# Mutational analysis of an antibody Fv designed against a YlxR domain-containing protein

Target, YlxR domain-containing protein: MDPVRTCIGCRSRAPRSSLLRVVAQQSRVLADTSAVLPGRGAWLHPTLECLRLAQRRRAFGRALRVTGELDTSDLENRLNG

Starting Fv, with heavy (HC) and light (LC) chains each numbered sequentially: VH: QVQLQQSGAELARPGASVKLSCKASGYTFTDYFINWVKQRTGQGLEWIGEIYPGEGVTYYNEKFKGKATLTADKSSSTAYMQLSSLTSEDSAVYFCTREPAVDDDDIDDREYWGQGTLVTVSA VL: QAVVTQESALTTSPGETVTLTCRSSTGASLEYMGVNWVQEKPDHLFTGLIGGTSNRAPGVPARFSGSLIGDKAALTITGAQTEDEAIYFCALDTPSATVFGGGTKLTVL

Predicted complex (target, then binder):
């Protein structure tokens, strides 16, 4: 029914509908709210807590298969409100 | 198959430093954080900090900043913790445990622990 | 800084279901904190049982399950066995630190 994905921040499994898809473009992490952007994606609870956990775990580069630094500031601003 | 082999017991005087080791085998060392945990006799666990050997990134419990220094040697798959300016409060058993850096469904968060290293600080 | 609270001790019997709990002293929701459960047996034998709040580590018996109940994390042992007598710690992952609870001593009689 509702696919289940793992949040890359807290590592809890959750319904895909409760998670935000993120992708890497031009060394930036972008929110893909409609899950339509091409490329490798990862799933994250749309909260600052899970964003910060993913940053601490160094999860974005590994999950998105990108070497080098990734800028998460756009995602931070979106989740901050 | 996964093993975290810790160095032997340490006896030290107040004011000295000791360096503990945690040698990993049976897995890709650079794919995991190594966490360090303190257990004083008859007490619970305190998280000291962690290191990601793949990038050398460290995180410390605020309580242990200035007390503990975490390093790792990728070529020997060994993590180290140096404890400085030792006092009797540092007498404890210290453990290492691994935590995956990758986020997928096969992740075994802190499943494997080292056997512990006893540190005794006495005058 | 943050305090993680667990029952200090629980007693159960073989075959019974027992639930251990873990909460933040602030009463904050644990929904977005990665909760670990770790077992300590005699002579400092530590084994991680649960990560990500509910994910059993490879090889952990199916009688162990993790969940959230209100503002608490729970470790449930369905059909406790005498070998489950141990101390159980929970740990909460926050963005800046990992915080262990005080541990629950489980006696199986």
């Amino acid at each position: 029914m509702d696919p289940v994905r793992t949040c890359i921040g807290c590592r809890s499994r959750a319904p895909r509908s409760s998670l935000l898809r993120v992708v890497a473009q031009q060394s930036r992490v972008l929110a893909d709210t409609s899950a339509v952007l091409p490329g490798r994606g990862a799933w994250l609870h749309p909260t600052l807590e899970c964003l910060r956990l993913a940053q601490r775990r160094r999860a974005f580069g590994r999950a998105l298969r990108v070497t080098g630094e990734l800028d998460t500031s756009d995602l931070e601003n979106r989740l901050n409100g | 198959q996964v093993q975290l082999q810790q160095s032997g017991a340490e006896l030290a005087r107040p004011g000295a430093s000791v360096k503990l080791s945690c040698k990993a085998s049976g897995y890709t060392f650079t794919d995991y954080f190594i966490n360090w945990v303190k257990q004083r006799t008859g007490q619970g666990l305190e998280w000291i900090g962690e290191i990601y050997p793949g990038e050398g990134v460290t995180y410390y419990n605020e309580k242990f900043k200035g007390k503990a220094t975490l390093t790792a040697d990728k070529s020997s798959s060994t993590a180290y913790m140096q404890l400085s300016s030792l006092t009797s409060e540092d007498s404890a058993v210290y453990f290492c445990t691994r935590e995956p850096a990758v986020d997928d469904d096969d992740i075994d968060d802190r499943e494997y622990w080292g056997q512990g290293t006893l540190v005794t600080v006495s005058a | 800084q943050a305090v993680v609270t667990q029952e200090s001790a629980l007693t159960t019997s073989p075959g019974e279901t027992v639930t251990l709990t873990c909460r933040s002293s602030t009463g904050a929701s644990l929904e977005y904190m990665g909760v670990n459960w770790v077992q300590e047996k005699p002579d400092h034998l530590f084994t991680g049982l649960i990560g990500g709040t509910s994910n059993r580590a490879p090889g952990v018996p199916a009688r162990f399950s993790g969940s959230l109940i209100g503002d608490k994390a729970a470790l449930t042992i369905t059909g406790a066995q005498t070998e489950d007598e141990a101390i159980y710690f929970c740990a909460l992952d926050t963005p800046s630190a990992t915080v262990f609870g005080g541990g629950t001593k489980l006696t199986v009689l």

All structures and binding outcomes described here come from computation rather than experiment.

## 1. LC position 34

For the variant with G to L at LC position 34, predicted affinity declines sharply. In the starting design, this CDR-L1 glycine only grazes target C10 and L53. With leucine, no reliable bound arrangement emerges. Glycine has no side chain and tolerates unusual backbone angles, so leucine may crowd the site or distort the loop. The starting sequence remains the working design.

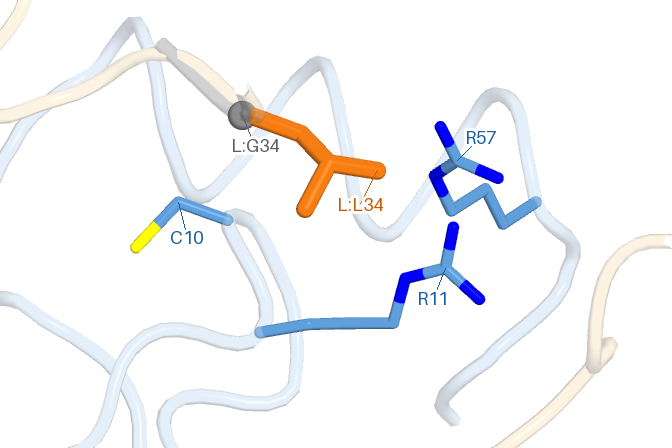
G to L at LC position 34 is shown with target C10, R11 and R57, with the old side chain gray, the new one orange and target residues blue. In every panel, a dashed line is a polar contact in that particular model; some don't hold up in repeat predictions, and the text doesn't count them.

## 2. LC position 53

The predicted binding verdict for T to A at LC position 53 is an improvement. Both residues make only marginal contact from CDR-L2 with target S12, which lies in a strand. Elsewhere, HC D31 gains packing against target R62, while HC W47 loses its packing on target R56 and HC D105 its salt bridge to target R13. These changes do not clearly explain the gain, although the threonine hydroxyl and branch appear dispensable. This variant becomes the working design.

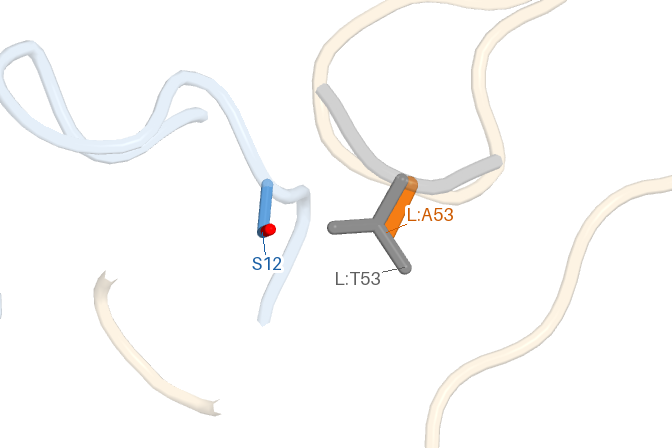
T to A at LC position 53 is shown with target S12.

## 3. HC position 106

The variant carrying D to Y at HC position 106 matches the working design in computed affinity. The CDR-H3 aspartate forms a hydrogen bond through its backbone to target R11, whereas tyrosine makes no persistent target contact. Neither that bond nor the negative charge seems essential, and the aromatic ring finds no partner. D106 is retained.

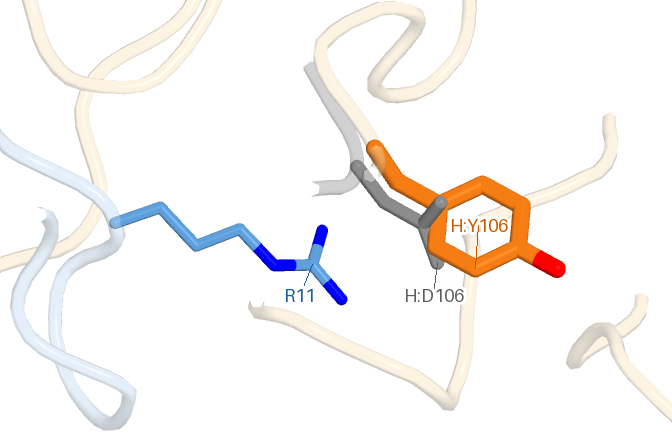
D to Y at HC position 106 is shown with target R11.

## 4. HC positions 52 and 55

With Y to W at HC position 52 and E to P at HC position 55, modelled affinity falls steeply. Both original CDR-H2 residues lie against R58 in a target loop, and E55 also forms a salt bridge with it. The variant cannot be placed on the target with confidence. Proline removes the charge and restricts the backbone, while tryptophan needs more room, but this pair cannot apportion the loss. Both mutations are discarded.

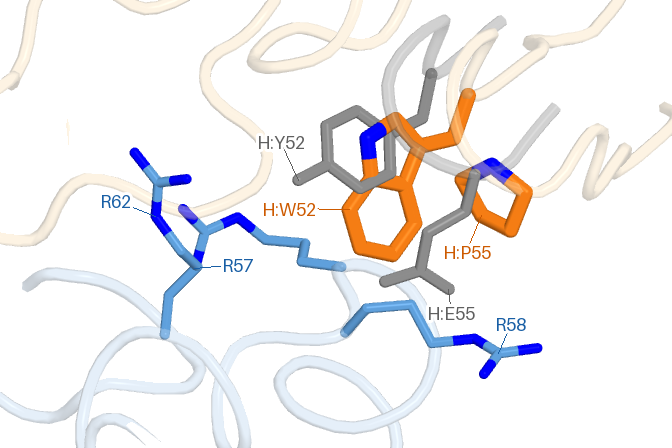
Y to W at HC position 52 and E to P at HC position 55 are shown with target R57, R58 and R62.

## 5. LC positions 34 and 95

For G to K at LC position 34 together with P to I at LC position 95, the predicted verdict is much worse binding. In the working design, G34 lightly touches target C10 and L53, and P95 in CDR-L3 rests against R52 in a target helix. No dependable complex is obtained for the variant. Lysine adds bulk where leucine was poorly tolerated and brings positive charge toward an arginine-rich surface, although the proline replacement may also contribute. Neither mutation is kept.

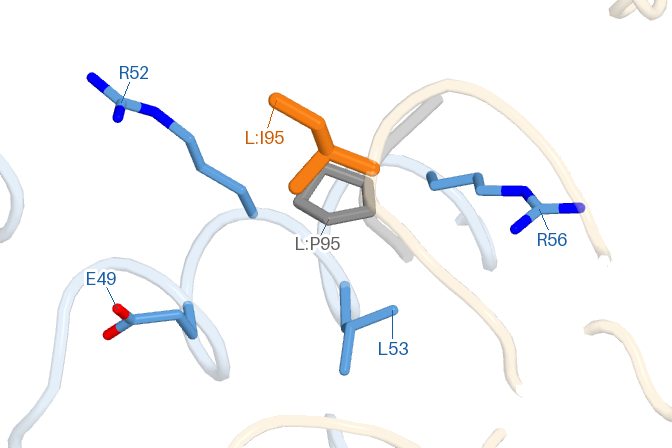
P to I at LC position 95 is shown with target E49, R52, L53 and R56, with the variant superimposed on the earlier design's pose.

## 6. HC position 52

The variant with Y to W at HC position 52 alone has lower expected affinity than the working design. Tyrosine packs against target R58. Tryptophan reaches both R58 and R62, and HC W47 regains contact with target R56. Aromatic rings often pair well with arginine, yet the added contacts do not help, and the reason is unclear. The milder loss than in variant 4 suggests that proline at HC position 55 adds to the damage there. Y52 stays.

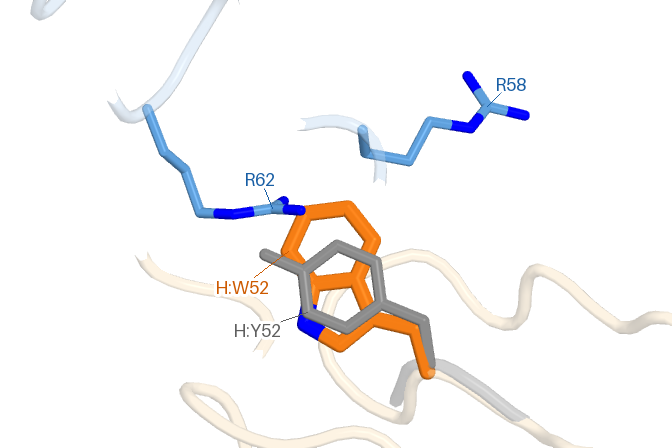
Y to W at HC position 52 is shown with target R58 and R62.

## 7. HC position 100 and LC position 32

For the variant combining P to D at HC position 100 with Y to L at LC position 32, predicted affinity drops substantially. Before mutation, P100 in CDR-H3 brushes target R11, and Y32 in CDR-L1 packs across target H45, T47 and C50. Afterward, the binding mode is too uncertain to describe. Leucine may cover that patch less well than a flat ring, and losing proline may loosen CDR-H3, but the two effects are not separated. The working design is unchanged.

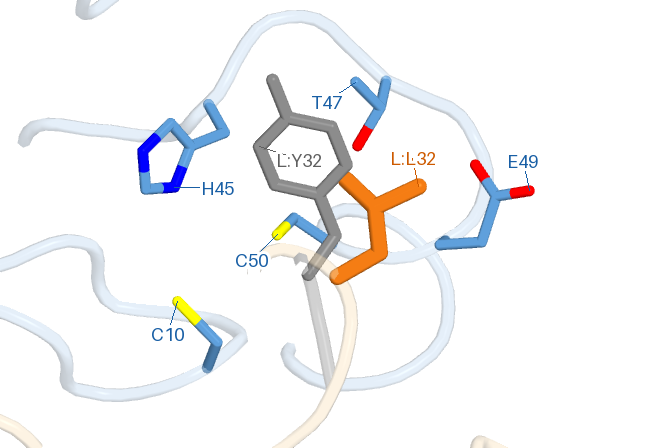
Y to L at LC position 32 is shown with target C10, H45, T47, E49 and C50.

## 8. LC position 93

On D to E at LC position 93, the computed verdict is greatly improved binding. The CDR-L3 aspartate forms a salt bridge with target R57, whereas glutamate only skims the helical target residues L53, R56 and R57. HC P100 gains packing on target R11, and HC A101 gains a backbone hydrogen bond to it. HC D31 exchanges its packing and salt bridge with target R62 for a backbone hydrogen bond, and HC R110 no longer lies close to the like-charged target R56.

The glutamate's own contacts do not explain the gain. Its extra methylene may let the interface settle differently and relieve repulsion while preserving the negative charge. The mutation joins LC A53 in the working design.

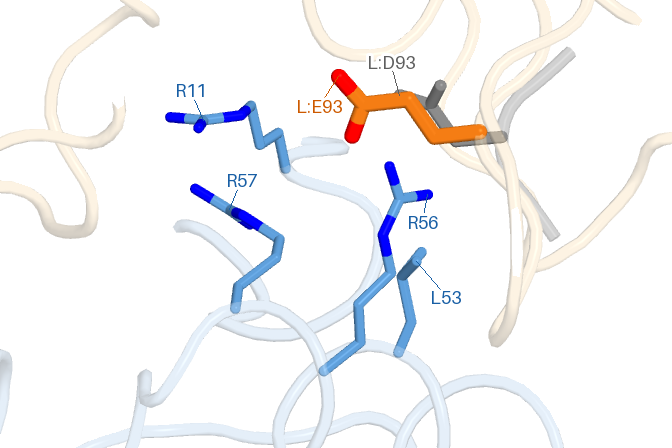
D to E at LC position 93 is shown with target R11, L53, R56 and R57.

## 9. LC positions 34 and 52

The variant with G to Y at LC position 34 and G to A at LC position 52 falls far below the working design in predicted affinity. G34 initially grazes target C10 and L53, and G52 in CDR-L2 hydrogen-bonds through its backbone to target S12. Both replacements instead press against target R11. HC P100 loses its packing and backbone hydrogen bond with R11, and HC D103 loses a salt bridge to target R40, although LC E93 gains packing and a salt bridge with target R56. The added bulk plausibly competes with CDR-H3 for R11, but neither mutation is isolated. Both glycines are retained.

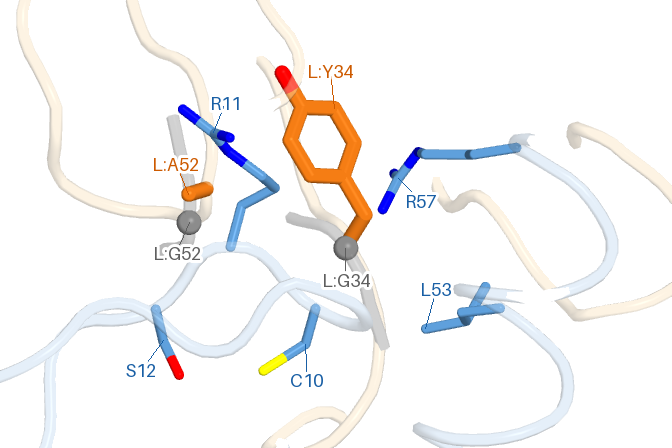
G to A at LC position 52 and G to Y at LC position 34 are shown with target C10, R11, S12, L53 and R57.

## 10. LC position 95

For the single mutation P to I at LC position 95, modelled affinity declines. Isoleucine packs on target R52 just as proline does, but the backbone hydrogen bonds from HC A101 to target R11 and from LC G52 to target S12 disappear. Proline may therefore matter for holding the shape of CDR-L3, which a hydrophobic side chain alone cannot reproduce. P95 is kept.

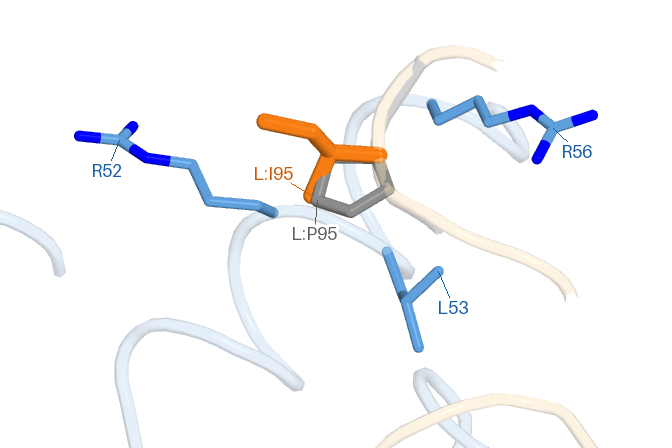
P to I at LC position 95 is shown with target R52, L53 and R56.

## 11. HC position 101

The predicted verdict for A to Q at HC position 101 is essentially steady binding. Alanine in CDR-H3 makes a backbone hydrogen bond to target R11, while the longer glutamine lies against target R62. HC E55 gains packing on target R58, and HC E99 on target R11 and R57. Conversely, HC D31 loses its hydrogen bond to R62, HC Y52 its packing on R62, and HC P100 its packing on R11. These exchanges appear to cancel, and the mutation is not adopted.

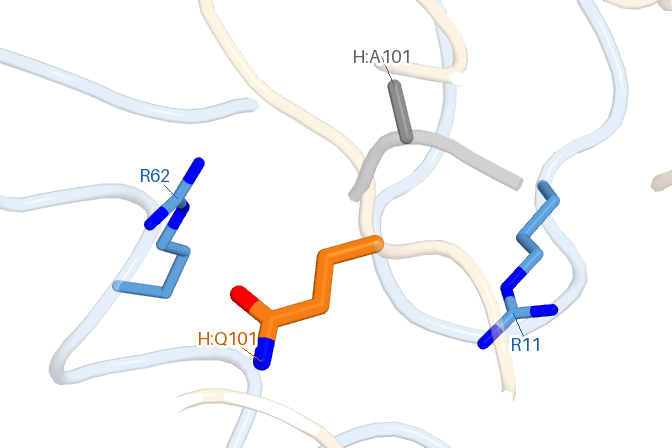
A to Q at HC position 101 is shown with target R11 and R62.

## 12. HC position 102 and LC position 52

The variant with V to Y at HC position 102 and G to A at LC position 52 has greatly reduced computed affinity relative to the working design. Valine in CDR-H3 sits against the helical target residues A59 and R62. Tyrosine keeps these contacts, extends to target I8, R11 and R57, and hydrogen-bonds to R57. At LC position 52, packing on target R11 and S12 replaces the backbone hydrogen bond to S12.

HC Y59 gains a hydrogen bond to the target R56 backbone, but HC E99 loses its salt bridge to R57 and HC D103 its packing on target A63. Crowding around R11 and R57 is a possible cause. LC A52 also appears in variant 9, making it suspect, though it is never tested alone. Neither mutation is kept.

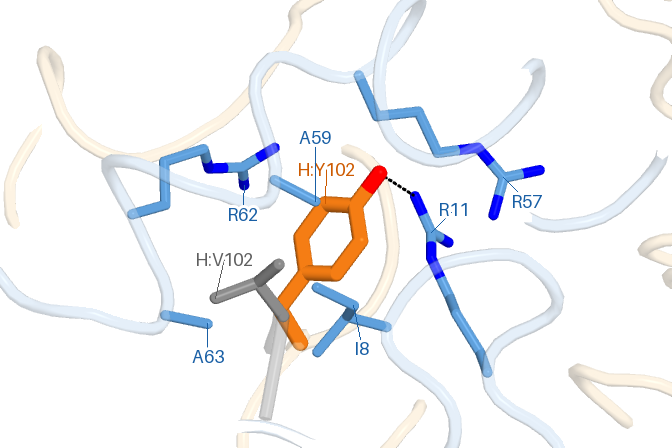
V to Y at HC position 102 is shown with target I8, R11, R57, A59, R62 and A63.

## 13. HC position 57 and LC position 95

With V to M at HC position 57 and P to I at LC position 95, expected affinity declines. Methionine preserves the CDR-H2 valine's contact with target R58, and isoleucine preserves the proline's contact with target R52. However, HC Y52 no longer packs on R58, and the salt bridge between HC E99 and target R57 is lost. The isoleucine is unfavorable on its own, so methionine evidently does not rescue it, and its separate effect remains unknown. Both mutations are set aside.

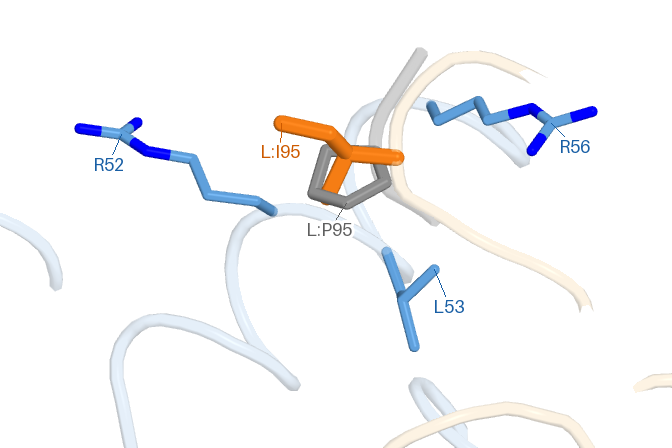
P to I at LC position 95 is shown with target R52, L53 and R56.

## 14. HC position 101 and LC position 97

For A to G at HC position 101 with A to V at LC position 97, the modelled verdict is improved binding. Glycine gives up the alanine's backbone hydrogen bond to target R11 and only lightly touches R11 and R62. Valine in CDR-L3 keeps the backbone hydrogen bond to target R56. Framework residue HC W47 now packs on R56, and HC Y59 hydrogen-bonds to the R56 backbone.

Backbone bonds from HC P100 to R11 and from LC G52 to target S12 are lost, and HC E55 approaches the like-charged target E69. A closer fit around R56 may outweigh these costs, but neither mutation can be credited individually. Both enter the working design.

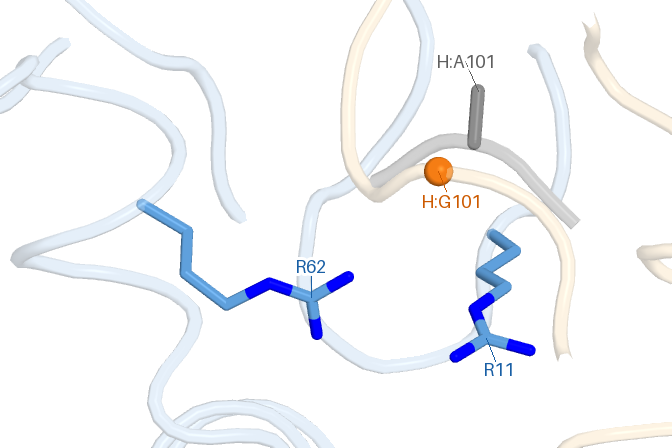
A to G at HC position 101 is shown with target R11 and R62.

## 15. HC position 31

The variant carrying D to E at HC position 31 is level with the working design in predicted affinity. Both CDR-H1 residues hydrogen-bond to target R62 through their backbone, which probably explains why side-chain length makes little difference. D31 is retained.

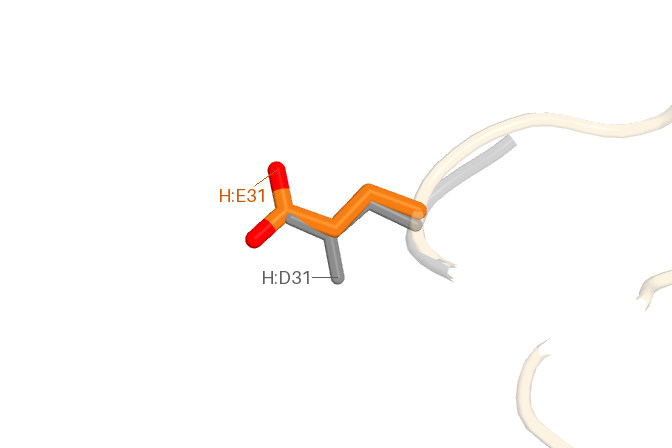
D to E at HC position 31 is shown, with no target residue close enough to be drawn.

## Final design and target preferences

The best design is variant 14, which carries HC G101 and LC A53, E93 and V97. Its interface is modelled with confidence, and its predicted affinity is far above that of the starting Fv.

Final sequence: VH: QVQLQQSGAELARPGASVKLSCKASGYTFTDYFINWVKQRTGQGLEWIGEIYPGEGVTYYNEKFKGKATLTADKSSSTAYMQLSSLTSEDSAVYFCTREPGVDDDDIDDREYWGQGTLVTVSA VL: QAVVTQESALTTSPGETVTLTCRSSTGASLEYMGVNWVQEKPDHLFTGLIGGASNRAPGVPARFSGSLIGDKAALTITGAQTEDEAIYFCALETPSVTVFGGGTKLTVL

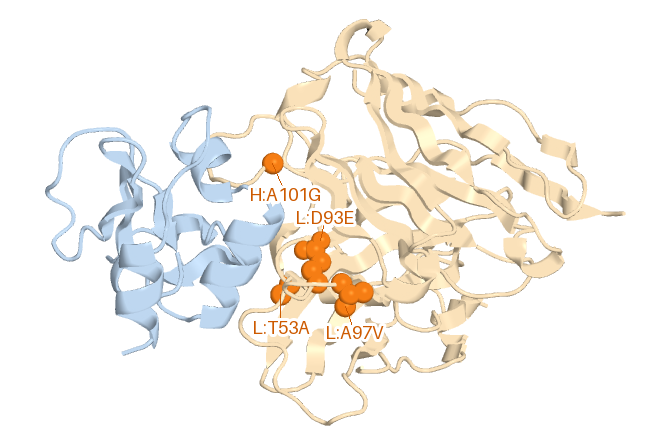
The whole final complex is shown with the target pale blue, the binder pale orange and side chains that differ from the start as orange spheres.

The predictions favor a binder that meets this target's arginines with acidic side chains and well-fitted packing. Target R56 is the hub, forming a salt bridge with HC E50, packing against HC W47 and Y59, and hydrogen-bonding with HC Y59 and LC T94, V97 and T98. HC E99 pairs with target R11 and R57, HC E55 with R58, HC D103 with R40 and R65, and HC D105 with R40. Aromatic residues supply broad contact: HC F33 on target R57 and R58, HC Y52 on R58 and R62, and LC Y32 on H45, T47 and C50. Most of these roles are inferred from the modelled structure rather than from single mutations.

On the LC, the predictions favor glycine at 34, alanine at 53, glutamate at 93 and proline at 95, and less certainly glycine at 52. On the HC, they favor tyrosine over tryptophan at 52 and tentatively a compact valine at 102, while positions 31, 101 and 106 tolerate the substitutions tried. They disfavor added bulk at LC position 34 and, on evidence from paired mutations, crowding of target R11 or proline at HC position 55. Additional contacts alone do not ensure stronger predicted binding.